# Designing a minibinder against ribosomal silencing factor RsfS

The target was ribosomal silencing factor RsfS from an unclassified member of Candidatus Margulisiibacteriota.

Target sequence: MLKTEELIEIITNEAEALKANEIEVYDVSKQSNIVDYFIICSGTSNVHVESIANRISDKLREVHEKVSLDGTKSSKWIVIDVGPVMVHVMGVEERSKYNLEQIWKNSSIIYH

Starting binder sequence: SNVRARLMLAAMMKVANVAEEEGEVEAEVESFEVDEEADRGTLELRVNDVLYRITVEGGELEVEILEDESAQ

Predicted structure:
Amino acid sequence: MLKTEELIEIITNEAEALKANEIEVYDVSKQSNIVDYFIICSGTSNVHVESIANRISDKLREVHEKVSLDGTKSSKWIVIDVGPVMVHVMGVEERSKYNLEQIWKNSSIIYH
Amino acid sequence: SNVRARLMLAAMMKVANVAEEEGEVEAEVESFEVDEEADRGTLELRVNDVLYRITVEGGELEVEILEDESAQ
Repeated sequence: MLKTEELIEIITNEAEALKANEIEVYDVSKQSNIVDYFIICSGTSNVHVESIANRISDKLREVHEKVSLDGTKSSKWIVIDVGPVMVHVMGVEERSKYNLEQIWKNSSIIYH
Repeated sequence: SNVRARLMLAAMMKVANVAEEEGEVEAEVESFEVDEEADRGTLELRVNDVLYRITVEGGELEVEILEDESAQ
């Protein structure tokens, strides 16, 4: 099992490699009893969103982490569950429409 | 089993939809139970004055309102 910091590093590196937009990491361990970190990023199309999510999940499985996903049928908003870390890969329209960042505005942002 | 991911996506979509309609939103998960062997789970989510229950069972996802103080 990798340390959470290593999980975050892998996820953000793969998202950057696929040119995901607006990659942000939030420490929500004081606000959430479900996960410690939320990672949010976006893709410019459904295909791009799916590619980002698949690359992240494939890389994590290569290093023997258990991952599960939801939202891949439409690929407008995909969640990757990596235990202590939850990743949201959203279309740019969905990210702009919902403005999820405001929900975490009181959290520590540890990557921008 | 992706019950946990399904519950979390549904919860975040609910928060996002309320934020779109009302602006600022406060959200808290008040309970969270997952039985992966039974492929079943329940999440109770408070968004502002409304308490929702999100349930996944047998591939079905349901959302119901348990409390709605804004309707007083």

All structures and changes in binding were computed predictions, not laboratory measurements.

## Mutant 1: Ala16Gln

Ala16, in the binder's first helix, lay against target Trp77 and Tyr98. With Ala16Gln adopted, the binder was predicted to bind far more loosely, and the starting design remained the running best. No reliable complex emerged. In this setting, the longer glutamine may have crowded the aromatic rings.

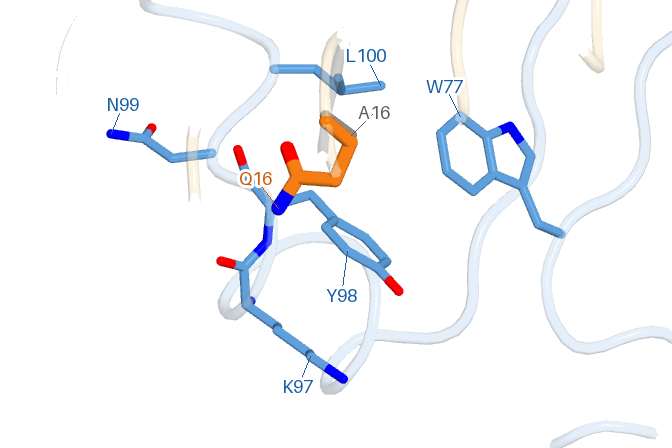
Ala16Gln overlaid on the earlier pose near target Trp77 and Tyr98, with the old side chain gray, the new one orange and target residues blue. The close-ups each come from a single predicted structure, whose polar contacts are dashed; a bond that most other predictions lack is treated as absent in the text.

## Mutant 2: Met8Phe, Asn17Leu, Val29Ile

In the helix, Met8 touched target Met86 and Asn17 grazed target Tyr98; Val29, in the first strand, met target Ile34. These replacements made the binder neither tighter nor weaker in prediction, and were not kept. Phe8 added target Ile34 and Val35 to its contacts, while the other two positions kept their partners. Extra hydrophobic contact brought no evident net gain.

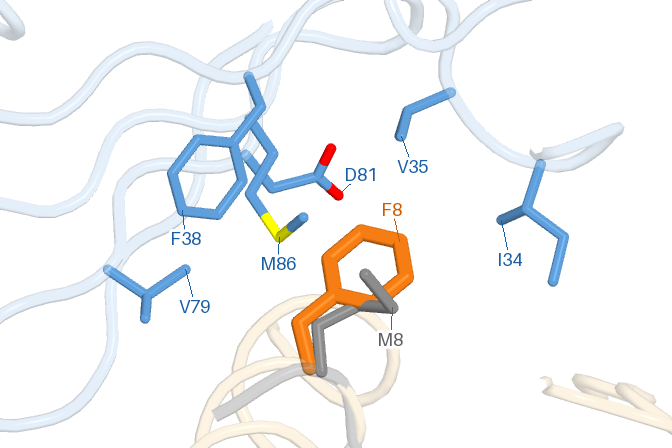
Met8Phe with target Ile34, Val35 and Met86.

## Mutant 3: Arg4Gln, Ala16Met, Glu20Lys

Binder Arg4 formed a salt bridge with target Asp81 and hydrogen bonds to the target backbone at Ile34 and Gly83. Along the same helix, Ala16 met target Trp77 and Tyr98, and Glu20 met target Lys97. For this mutant, the interface was predicted to bind far worse, and it was discarded. Its position on the target was uncertain. A lost salt bridge, added bulk and two neighboring lysines could each have contributed.

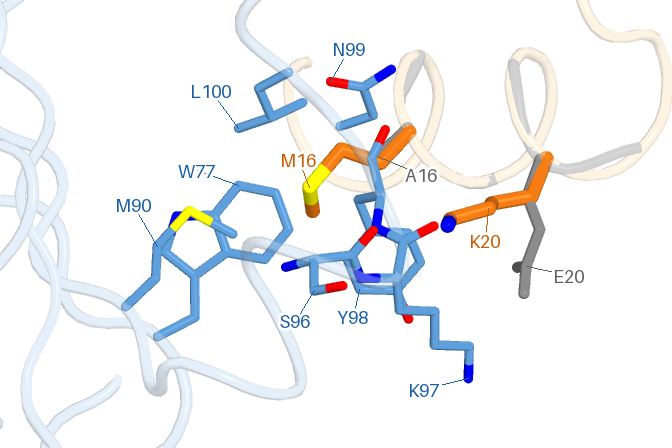
Ala16Met and Glu20Lys overlaid on the earlier pose near target Trp77, Lys97 and Tyr98.

## Mutant 4: Ala5Ser

Helix residue Ala5 lightly brushed target Ser68, Leu69, Asp70, Val79 and Asp81. With Ala5Ser adopted, the binder was expected to bind more loosely, so alanine stayed. Serine made only faint contacts, and binder Asn2 lost its hydrogen bond to the backbone of target Leu69. A hydroxyl, which is costly to bury without a partner, may have suited this spot poorly.

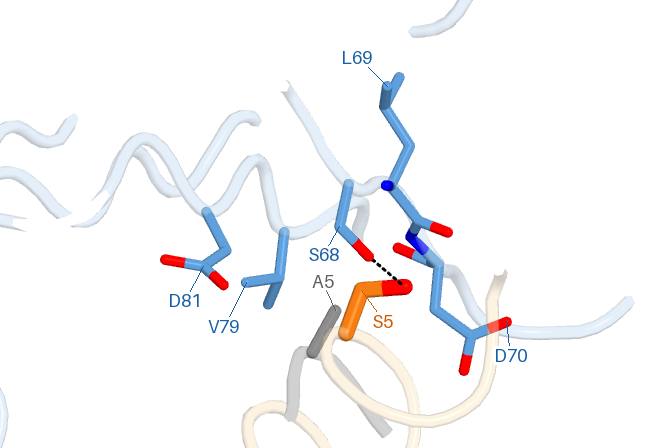
Ala5Ser with target Ser68, Leu69, Asp70, Val79 and Asp81.

## Mutant 5: Arg6Tyr

Arg6, also in the helix, rested against target Asp70. Once Arg6Tyr was introduced, the binder became a much weaker predicted binder, and arginine was retained. The mutant could not be placed reliably. Removing a positive charge beside the aspartate plausibly cost attraction, even though no salt bridge had been seen.

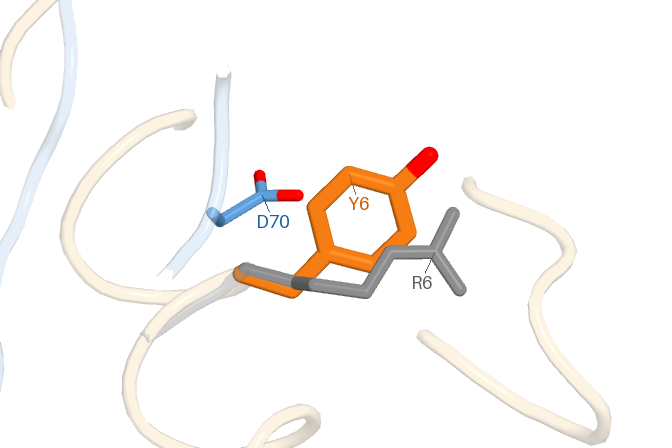
Arg6Tyr overlaid on the earlier pose near target Asp70.

## Mutant 6: Ala16Leu

Leucine replaced the alanine facing target Trp77 and Tyr98. For this mutant, the modelled interface bound far worse, leaving the running best unchanged. No dependable binding arrangement appeared. Since polar and hydrophobic replacements had both fared badly, size seemed the likelier obstacle in the starting design.

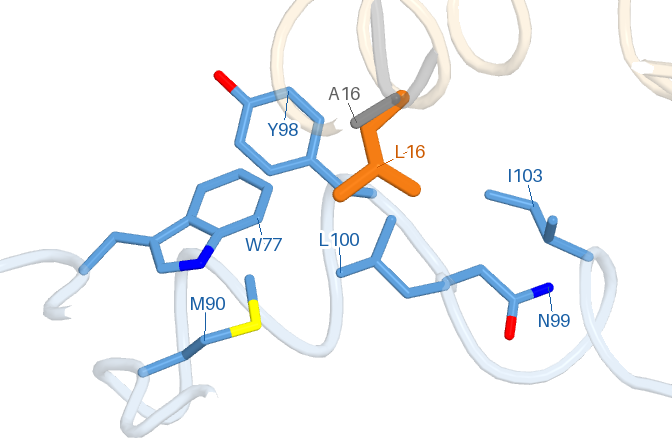
Ala16Leu overlaid on the earlier pose near target Trp77, Tyr98 and Leu100.

## Mutant 7: Arg4Trp, Glu20His

Binder Arg4 paired with target Asp81 and the nearby backbone, while Glu20 touched target Lys97. With both replacements adopted, the binder was predicted to bind more loosely, and neither was kept. The docking was uncertain. Each removed a charge complementary to its target neighbor, but their effects could not be separated.

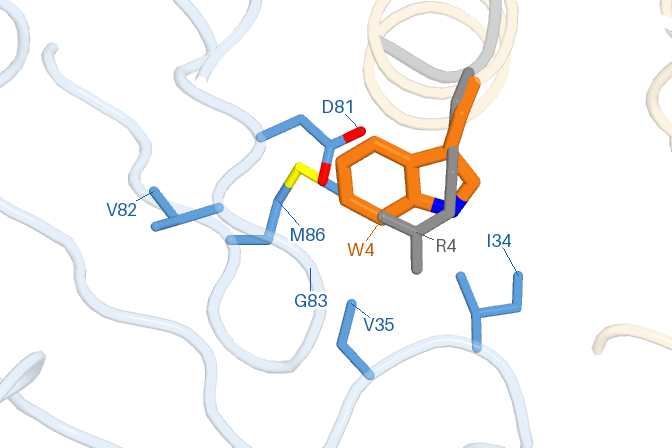
Arg4Trp overlaid on the earlier pose near target Ile34, Asp81 and Gly83.

## Mutant 8: Arg6Met

Methionine replaced the arginine beside target Asp70. Once Arg6Met was introduced, the binder became far weaker in prediction, and the mutant was set aside. Again no credible complex formed. Methionine is long and flexible like arginine but neutral, which pointed to charge as the useful property.

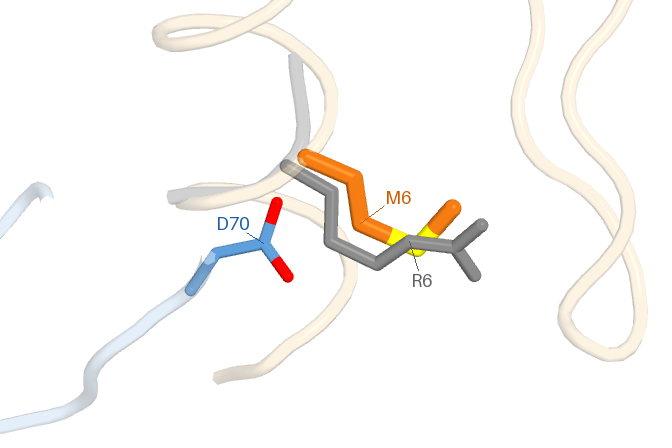
Arg6Met overlaid on the earlier pose near target Asp70.

## Mutant 9: Leu9Lys, Ala16Gln, Val29Leu

In the helix, Leu9 touched target Asp70, Trp77 and Val79, and Ala16 touched target Trp77 and Tyr98; strand residue Val29 met target Ile34. For this mutant, the interface was predicted to bind better, and it became the running best.

Lys9 kept the Trp77 and Val79 contacts while adding a salt bridge to Asp70 and a hydrogen bond to the Trp77 backbone. Its hydrocarbon stem and charged tip apparently suited this mixed surface. Leu29 lay against target Ser32 and Ile34 and formed backbone-to-backbone hydrogen bonds with target Gln31 and Asn33. Gln16, unfavorable alone, now touched only Tyr98, so a shift in fit may have made room for it. No single replacement could be credited.

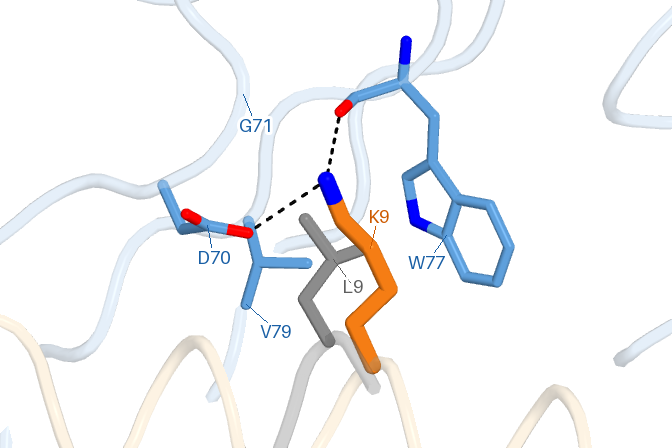
Leu9Lys with target Asp70, Trp77 and Val79.

## Mutant 10: Ala5Pro, Glu30Leu

Binder Ala5 now contacted target Val79, and the backbone of strand residue Glu30 hydrogen-bonded to target Asn33. With these replacements adopted, the binder was predicted to bind more tightly, and both entered the running best.

Pro5 nestled against target Ser68, Leu69, Asp70, Val79 and Asp81, while Leu30 preserved the backbone bond. Binder Ala27 gained a backbone hydrogen bond to target Gln31, and Leu29 reached target Trp104. Proline is often tolerated near a helix's start, and its compact ring may have filled this site, although Leu30 could also have contributed.

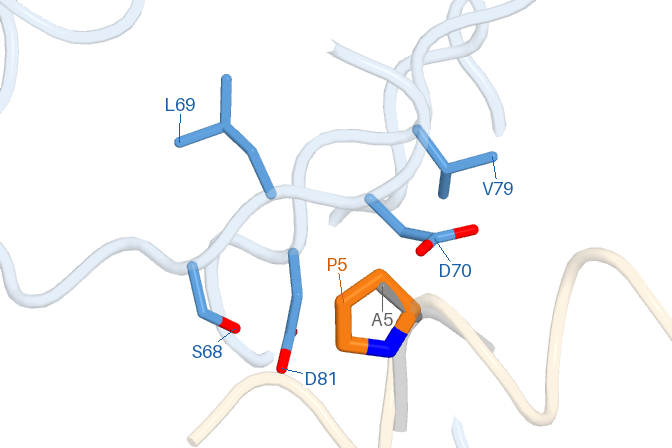
Ala5Pro with target Ser68, Leu69, Asp70, Val79 and Asp81.

## Mutant 11: Arg6Lys, Ala27Gly, Leu30Pro

Binder Arg6 met target Asp70. In the strand, Ala27 touched target Trp104, and Ala27 and Leu30 made backbone hydrogen bonds to target Gln31 and Asn33, respectively. Once these replacements were introduced, the binder became a weaker predicted binder, and all were dropped.

Lys6 formed a salt bridge with Asp70, but the strand's hydrogen bonds at positions 27, 29 and 30 disappeared. Glycine is flexible and proline lacks a backbone NH, so a disturbed strand was the likelier cause.

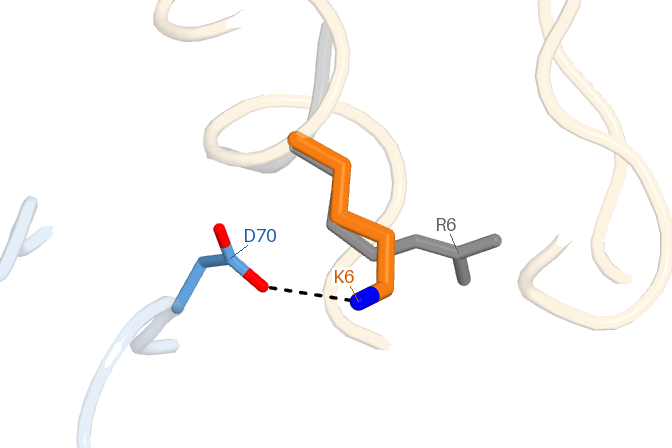
Arg6Lys with target Asp70.

## Mutant 12: Pro5Ala, Lys9Gly, Leu45Phe

Binder Pro5 covered the target patch around Val79, Lys9 engaged target Asp70, Trp77 and Val79, and Leu45, in the second strand, made no lasting target contact. For this mutant, the computed interface bound far worse, and the running best stood. No trustworthy complex was obtained. Two well-connected side chains had shrunk at once, though Phe45 might also have disturbed the fold.

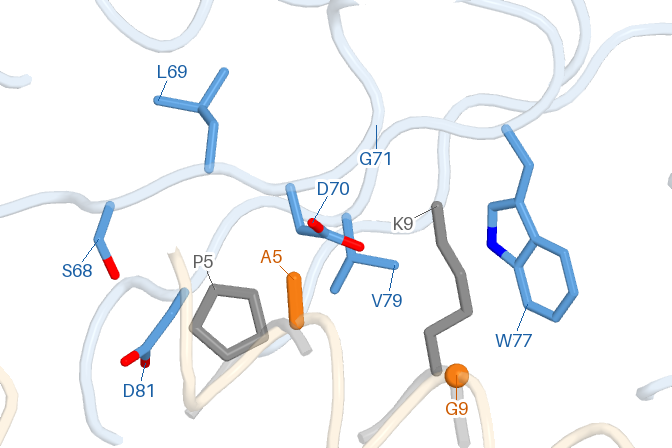
Pro5Ala and Lys9Gly overlaid on the earlier pose near target Asp70, Trp77, Val79 and Asp81.

## Mutant 13: Pro5His

Binder Pro5 sat among target Ser68, Leu69, Asp70, Val79 and Asp81. With Pro5His adopted, the binder was expected to bind far more loosely, so proline stayed. The mutant had no well-defined placement. Histidine was probably too large and polar for a site that had accommodated alanine and proline.

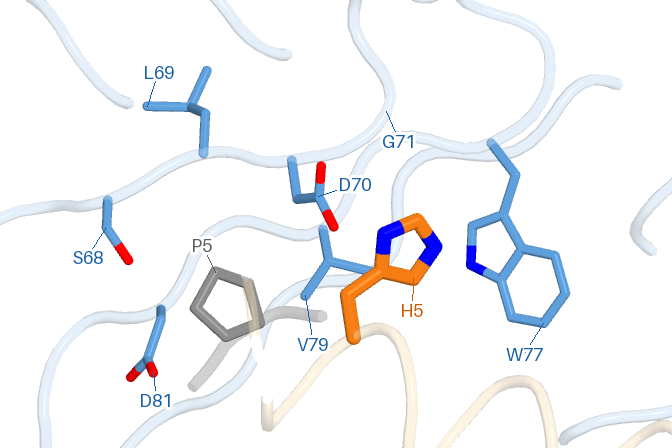
Pro5His with target Ser68, Leu69, Asp70, Val79 and Asp81.

## Mutant 14: Ala27Thr

Binder Ala27 touched target Trp104 and made a backbone hydrogen bond to target Gln31. Once Ala27Thr was introduced, predicted binding became neither tighter nor weaker, and alanine was retained. Threonine kept the Trp104 contact but lost the hydrogen bond, suggesting that this bond was not essential.

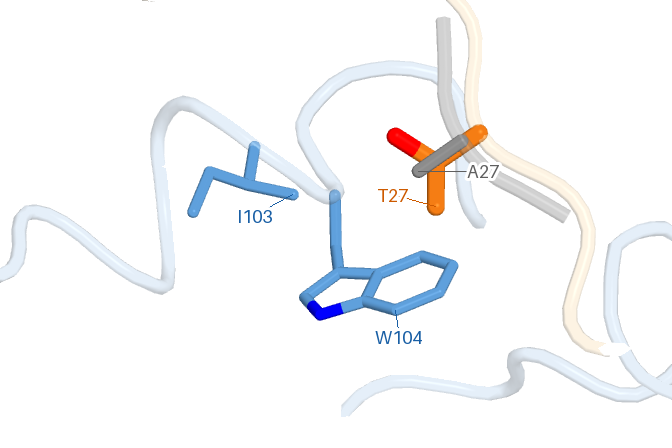
Ala27Thr with target Ile103 and Trp104.

## Mutant 15: Lys9Gly

Binder Lys9 paired with target Asp70, bonded to the backbone of target Trp77 and lay against Trp77 and Val79. For the Lys9Gly mutant, the interface was predicted to bind far worse, and lysine stayed. No reliable complex remained. Glycine removed every side-chain interaction and may have loosened the helix; this replacement alone could account for the result of mutant 12.

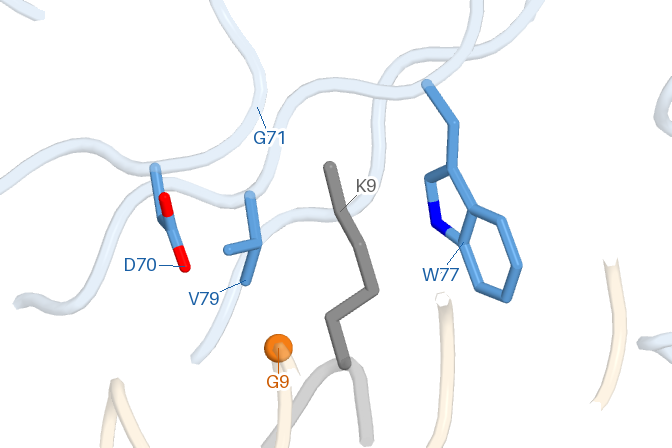
Lys9Gly with target Asp70, Trp77 and Val79.

## Mutant 16: Phe32Ala

Phe32, in the binder's first strand, touched target Ile34 and Met86. With Phe32Ala adopted, the binder was predicted to bind more tightly, and this mutant became the running best. Ala32 kept only the Ile34 contact. The contacts did not explain the gain, although removing the ring may have eased crowding.

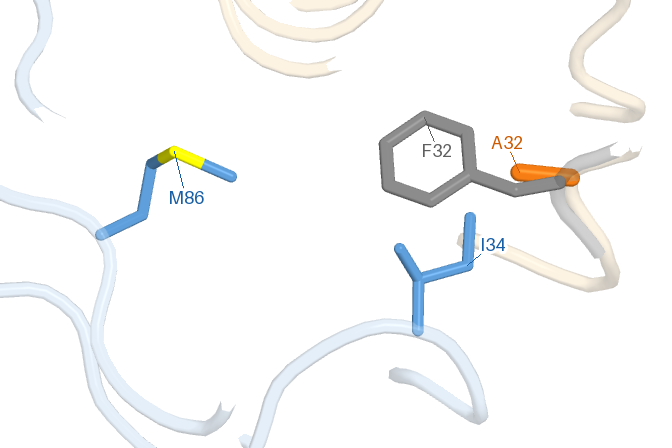
Phe32Ala with target Ile34 and Met86.

## What the predictions favored

The best design overall was mutant 16, carrying Ala5Pro, Leu9Lys, Ala16Gln, Val29Leu, Glu30Leu and Phe32Ala. Its interface was modelled with confidence, and it was predicted to bind far better than the starting design.

Final binder sequence: SNVRPRLMKAAMMKVQNVAEEEGEVEAELLSAEVDEEADRGTLELRVNDVLYRITVEGGELEVEILEDESAQ

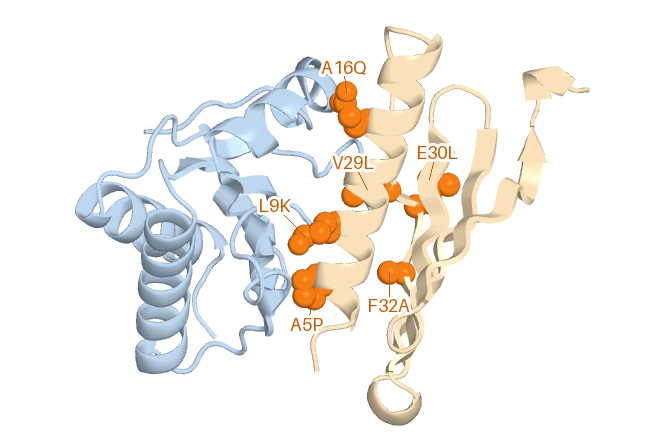
The final complex, with the target pale blue, the binder pale orange and side chains differing from the start shown as orange spheres.

Along the binder's helix, the predictions favored positive side chains at positions 4, 6 and 9, facing target Asp81 and Asp70, with compact, nonpolar proline at position 5. Hydrophobic Met8, Met12, Met13 and Val15 covered a target surface that included Phe38, Trp77, Met86, Ile103 and Trp104. On the strand, the favored arrangement had Leu29 and Leu30 hydrogen-bonding through their backbones to the target's Gln31–Asn33 loop, with small Ala32 beside target Ile34.

The predictions argued against neutral side chains at binder position 6, serine or histidine at 5, and glycine at 9. Combinations that removed Arg4 or put glycine and proline into the strand also fared poorly. Enlarging position 16 was unfavorable on its own, and glutamine was accommodated there only alongside Lys9 and Leu29.